# Shaping a minibinder against late blight resistance protein-like protein R1A-3

A phenylalanine stands out from a helix of late blight resistance protein-like protein R1A-3, from Forsythieae, with aliphatic side chains beside it and a serine and a pair of aspartates farther along. This surface is the target of a 76-residue minibinder.

The target sequence, which may be one domain of the protein: MSPNTALVSLFIFDSVLDDLMHLINNNSDRIVDVNDQIVMLHEELMLLGSSVTDIAVQQEAGHEDILIRAVDIAYEVEYVINSFPPVWYLTLRLPQLIEKIQLIRMSILEIKNKIYVAGVPRTFKISR

The starting binder: MSEAERQVRELTRQHVDFLYRKYARQRRNGGSDDAMRRILRQYRRAPRLVAFVSGISYEDALALFDRFFGELERAS

All structures and binding outcomes here are computational predictions, and none has been measured.

The phenylalanine is target F11. In the starting model, binder H15, F18 and L19 from helix 1 and A46 from helix 2 gather around it. To one side, binder L11, Q14 and V53 cover the patch formed by target N4, L7 and V8. To the other, binder K22, R38 and Q42 meet the polar stretch of target S15, D18 and D19, while binder R25 reaches target E78 and Y79.

Each step makes one or more substitutions in the reference, the best design so far, and is compared with it. Substitutions always refer to the binder.

## The aromatic centre and its flanks

Step 1 combines S2T, F18Y and Q42R, and is predicted to diminish binding greatly. Binder S2 lies in a loop without lasting target contact, but F18 nestles among target F11, I12, S15, Y75 and E78, and Q42 hydrogen-bonds to the polar stretch. Both interface side chains grow larger. The variant cannot be placed reliably, so the cause remains unassigned, and the starting design stays the reference.

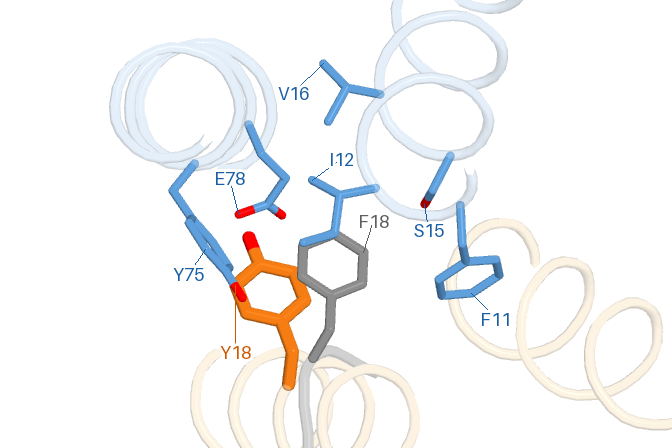
F18Y, overlaid on the earlier pose near target F11, Y75 and E78, with the old side chain gray, the new one orange and target residues blue. Here and below, any dashes link polar atoms that lie close in one sampled model; the discussion ignores those that don't recur across predictions.

Step 2 pairs Q14R with R25S, for a large predicted loss. In the reference, binder Q14 rests against target V8, while binder R25 forms a salt bridge with target E78 and lies against Y79. Serine is probably too short to do either, and the new arginine brings charge to a hydrophobic neighbour. With no dependable model of the complex, either could be responsible.

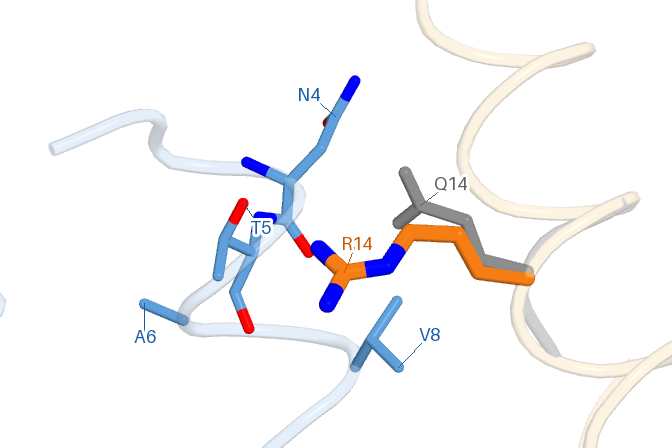
Q14R, overlaid on the earlier pose beside target N4, T5, A6 and V8.

Step 3 introduces Q7H, E10K and F18R, which together are expected to hurt. Binder Q7 and E10, early in helix 1, only graze target N4, whereas binder F18 occupies the middle of the interface. A charged group plausibly fits poorly against target F11 and I12, although F18R is not tested alone and the variant's position is uncertain.

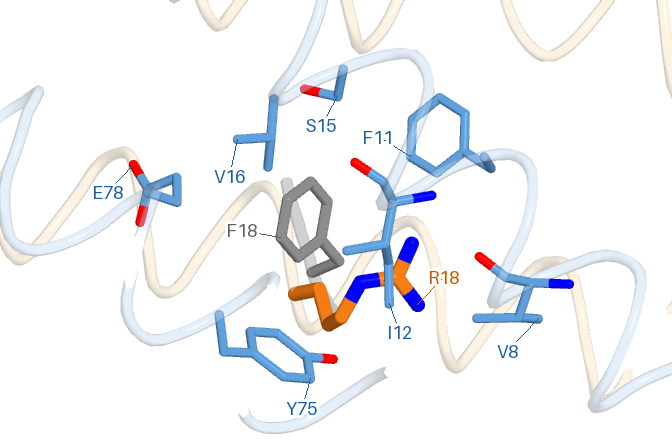
F18R, overlaid on the earlier pose among target F11, I12, Y75 and E78.

Step 4 makes Q42R and V53T in helix 2, and the modelled interface deteriorates sharply. Binder V53 touches target L7, and threonine keeps its branched shape while trading a methyl for a hydroxyl. Arginine replaces a compact, neutral partner of target S15, D18 and D19. No reliable pose emerges to distinguish these effects.

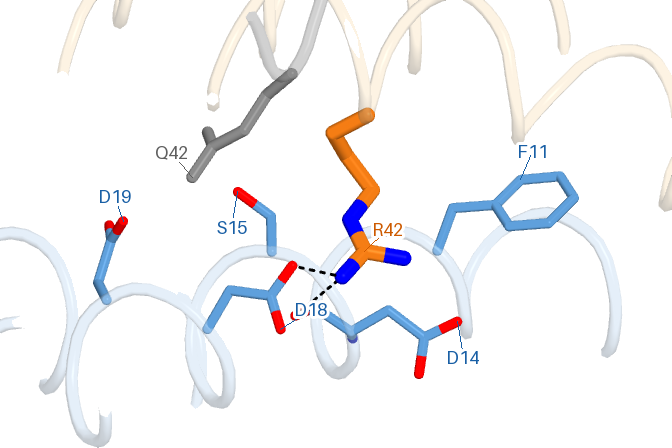
Q42R beside target S15, D18 and D19.

## The rim near target S83, H22 and Y79

Step 5 brings in N29L and D34E, and is predicted to boost binding. Binder N29, late in helix 1, has no steady partner, but leucine reaches target S83. In helix 2, the longer glutamate settles against target H22, which aspartate only brushes. Both seem to extend the contact surface, even as binder K22 and Q42 lose their hydrogen bonds to target S15. The pair enters the reference.

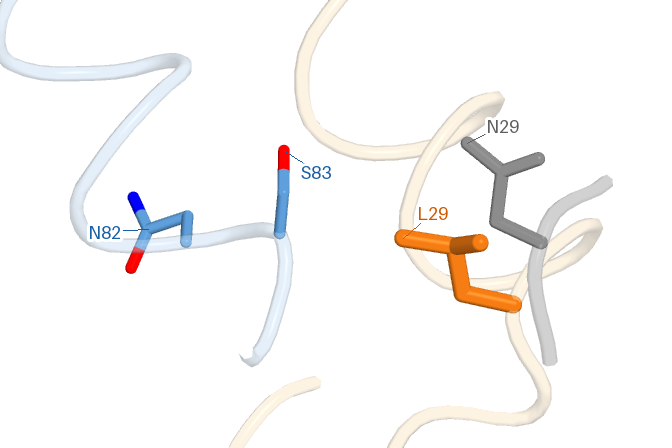
N29L next to target N82 and S83.

Step 6, R25K alone, gives a large predicted loss. The charge is conserved, yet the binder no longer adopts a trustworthy pose. Arginine's flat guanidinium group can pair with target E78 while the side chain lies against target Y79. Lysine is shorter and ends in a small ammonium group, so reach and shape probably matter here as well as charge.

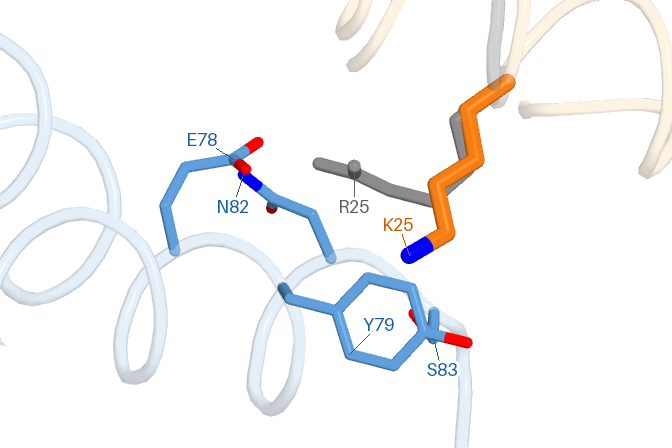
R25K, overlaid on the earlier pose near target E78 and Y79.

## Around the ring of target F11

Step 7 makes F18Y by itself, and is expected to hurt badly. Binder F18 sits against target F11, I12, S15 and Y75, and tyrosine adds only a hydroxyl. Such a group is costly to bury without a partner, but the variant has no well-defined placement in which to check that idea. The result applies to this particular reference, which is retained.

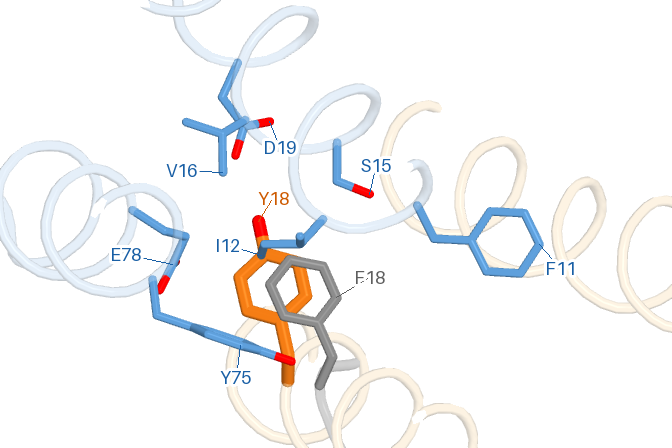
F18Y among target F11, I12, S15, Y75 and E78.

With H15F in step 8, the modelled interface improves. Histidine and phenylalanine both contact target L7, V8 and F11, so the likely advantage is a less polar side chain on a hydrophobic patch. Elsewhere, binder K22 and Q42 regain their hydrogen bonds to target S15, while Q42 loses its bond to target D18 and binder L11 leaves target L7. H15F is carried forward.

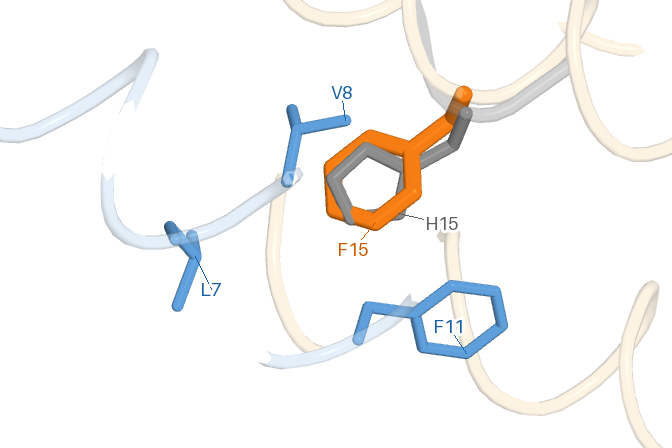
H15F against target L7, V8 and F11.

## The polar stretch from target S15 to H22

Step 9, Q42K, is predicted to diminish binding greatly. Glutamine hydrogen-bonds to target S15; lysine still touches that serine but exchanges the bond for salt bridges with target D18 and D19. Binder K22 also loses its bond to S15 and pairs with target E78, and binder Q26 parts from target F84. In this setting, the new charge pairs apparently fail to repay the rearrangement.

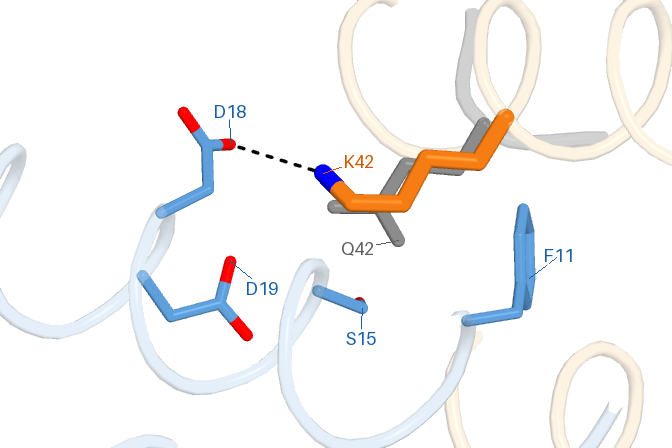
Q42K facing target S15, D18 and D19.

Step 10 applies E34D, and predicted binding is essentially unchanged. In the current reference, binder E34 only skims target H22, and the restored aspartate hydrogen-bonds to it. Either acid seems to serve, which suggests that N29L supplies most of the gain in step 5. The reference keeps E34.

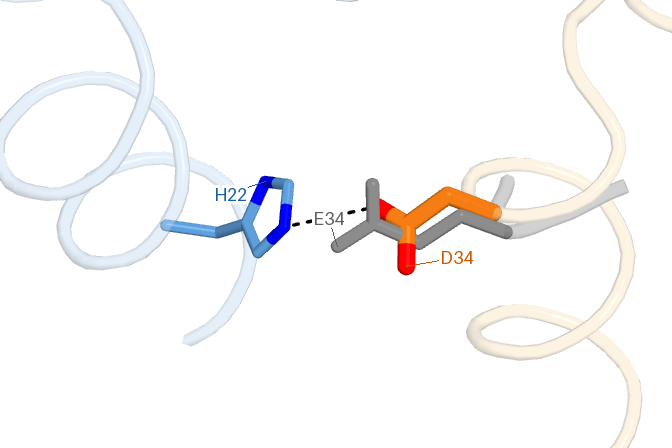
E34D beside target H22.

Step 11 makes Q42N, and the modelled interface deteriorates severely. Asparagine, a methylene shorter than glutamine, preserves the hydrogen bond to target S15 but packs against target F11 in place of the serine. Binder R41 even gains a salt bridge with target D18. These contacts do not explain so large a loss.

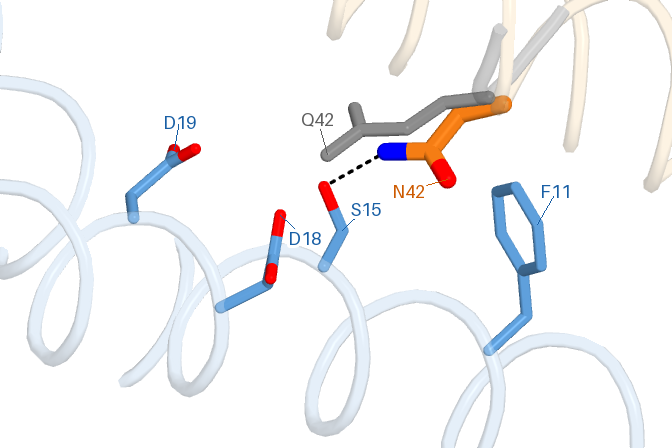
Q42N near target F11, S15, D18 and D19.

Step 12, E34Q, is expected to hurt. Both side chains make only glancing contact with target H22, so packing offers no explanation. Since aspartate is tolerated and the neutral amide is less so, negative charge may be what counts at this position.

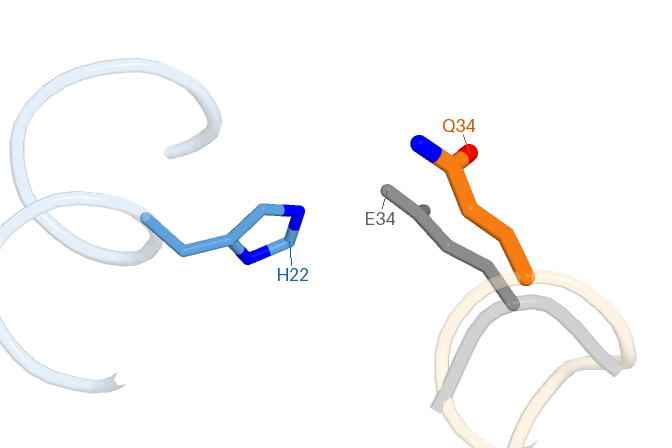
E34Q beside target H22.

Step 13 combines L11D, R25E and R38K, for a large predicted loss. Binder D11 adds a hydrogen bond to target N4. Binder E25, however, loses the arginine's hold on target E78 and Y79, plausibly through charge repulsion, and binder K38 keeps the bridge to target D19 while giving up D18 and H22. The whole binder shifts, drawing its F18 away from target S15 and Y75. No single substitution can be assigned the loss.

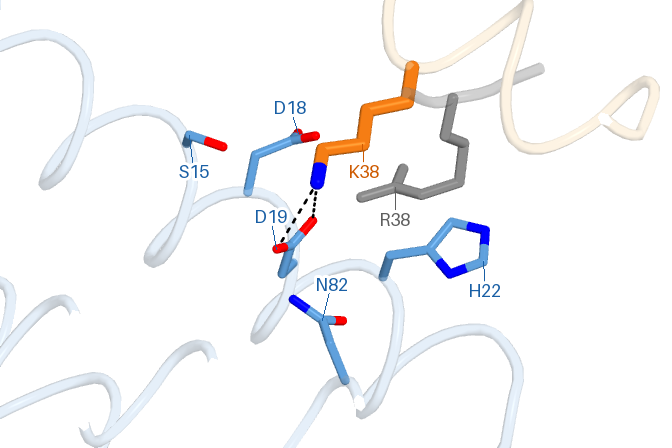
R38K near target D18, D19 and H22.

Step 14 isolates Q42R, which is predicted to diminish binding sharply. Arginine retains hydrogen bonding to target S15 and adds salt bridges with target D18 and D19. As in step 9, though, binder K22 loses its bond to target S15 and binder Q26 leaves target F84. Disturbed neighbours may outweigh the added contacts, and Q42R may likewise contribute to the losses in steps 1 and 4.

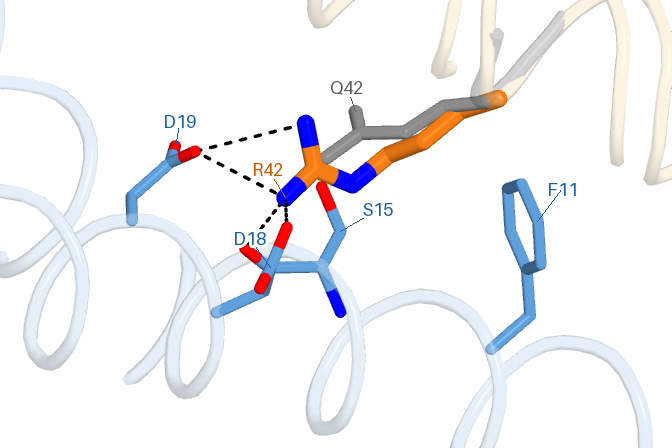
Q42R with target F11, S15, D18 and D19.

## Helix 1 and its neighbours across the site

Step 15 makes F18Y in the current reference, and the modelled interface improves. The ring keeps its contacts with target F11, I12, S15 and Y75, and the tyrosine now hydrogen-bonds to target E78. Binder K22 also pairs with E78, while binder R25 moves from that glutamate to the backbone of target Y79. Y18 joins the reference.

The same substitution gives a large predicted loss in step 7, and the two backgrounds differ only by H15F. Perhaps the more hydrophobic neighbour seats helix 1 so that the hydroxyl finds a partner.

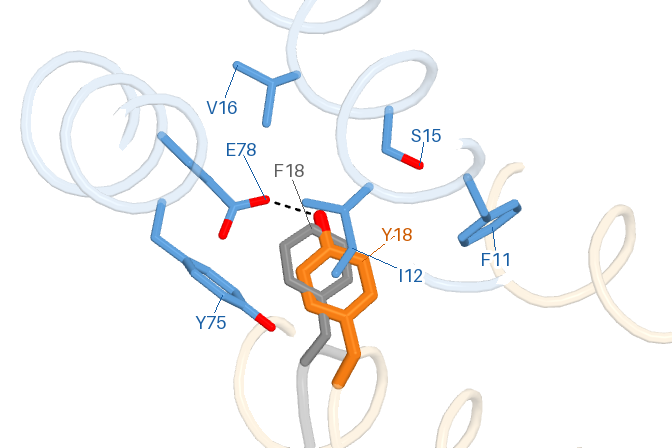
F18Y with target F11, I12, S15, Y75 and E78.

Step 16 combines Q14M, F15I and Q42K, and is predicted to boost binding. Methionine keeps the contact with target V8 and extends to N4. Isoleucine touches only target F11, giving up L7 and V8. Lysine trades glutamine's hydrogen bonds for salt bridges with target D18 and D19. Meanwhile, binder Q7 and E10 gain hydrogen bonds to target N4, and binder R45 loses its bridges to target D14 and D18.

All three substitutions are carried forward, with no individual credit. Given step 9, lysine may suit its new surroundings, or its companions may offset a cost.

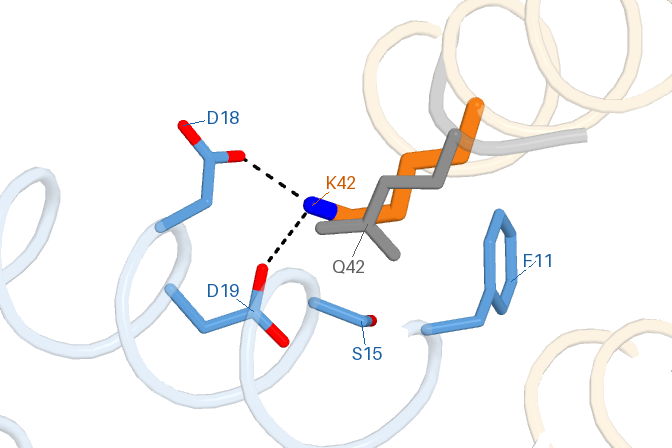
Q42K alongside target F11, S15, D18 and D19.

Step 17 pairs K22M with L40A, and is expected to hurt. Methionine touches target E78 but cannot replace the lysine's salt bridges with target D19 and E78, and binder Y18 loses its hydrogen bond to E78 too. Binder position 40, in helix 2, has no lasting target contact in either form. The missing charge is the likelier cause, although L40A could affect the binder's own fold.

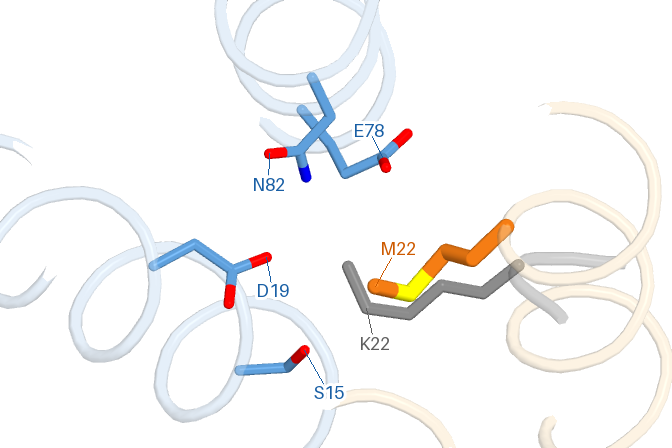
K22M near target S15, D19, E78 and N82.

Step 18, L19V, brings a predicted loss. Valine still contacts target F11, and binder Y43 gains contacts with target F11 and S15, so the contacts give no clear reason. A shorter, beta-branched side chain may fill the space less well or be less favourable in a helix. The reference keeps L19.

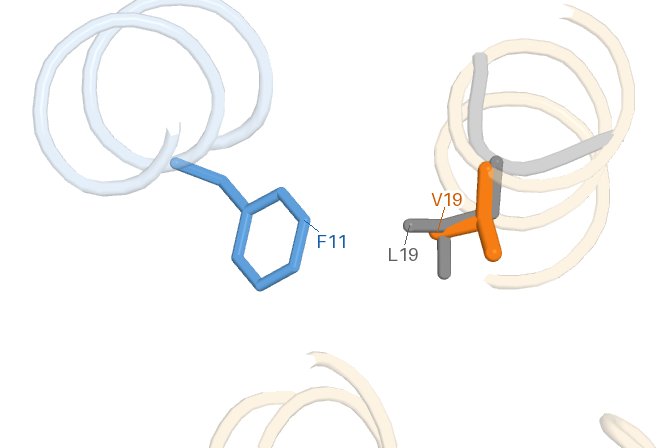
L19V against target F11.

## The whole interface

The best design is the one from step 16: MSEAERQVRELTRMIVDYLYRKYARQRRLGGSDEAMRRILRKYRRAPRLVAFVSGISYEDALALFDRFFGELERAS

It differs from the start by Q14M, H15I, F18Y, N29L, D34E and Q42K. Its interface is modelled with confidence, and its predicted binding is far better than that of the starting design.

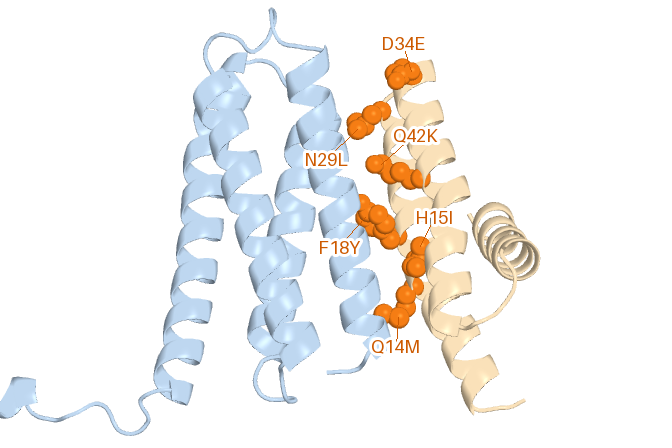
The final complex, with the target pale blue, the binder pale orange and the side chains that differ from the start as orange spheres.

## What this target wants from a binder

The predictions favor a hydrophobic collar around target F11, built from binder positions 15, 18, 19, 46 and 49. Position 15 suits phenylalanine, or isoleucine in the final combination, and position 19 prefers leucine to valine. Position 18 suits an aromatic ring, with tyrosine reaching target E78 and helping only once H15 has been replaced. Beside this centre, binder L11, M14 and V53 cover the patch of target N4, L7 and V8.

Facing the target's acidic D18, D19 and E78, the favored designs keep lysine at binder position 22 and arginine at 38, with arginine at 25 lying against target Y79. At the rim, they favor an acid at binder position 34 and leucine at 29, although that leucine has no steady contact in the final model.

The predictions argue against replacing binder R25, even with lysine, and against neutralizing position 34. With less certainty, they disfavor a charge at binder position 18 or its removal at 22. Binder position 42 is especially sensitive: glutamine is favored over arginine, asparagine and lysine as single substitutions, and lysine succeeds only in combination. An added salt bridge there does not by itself bring a predicted gain.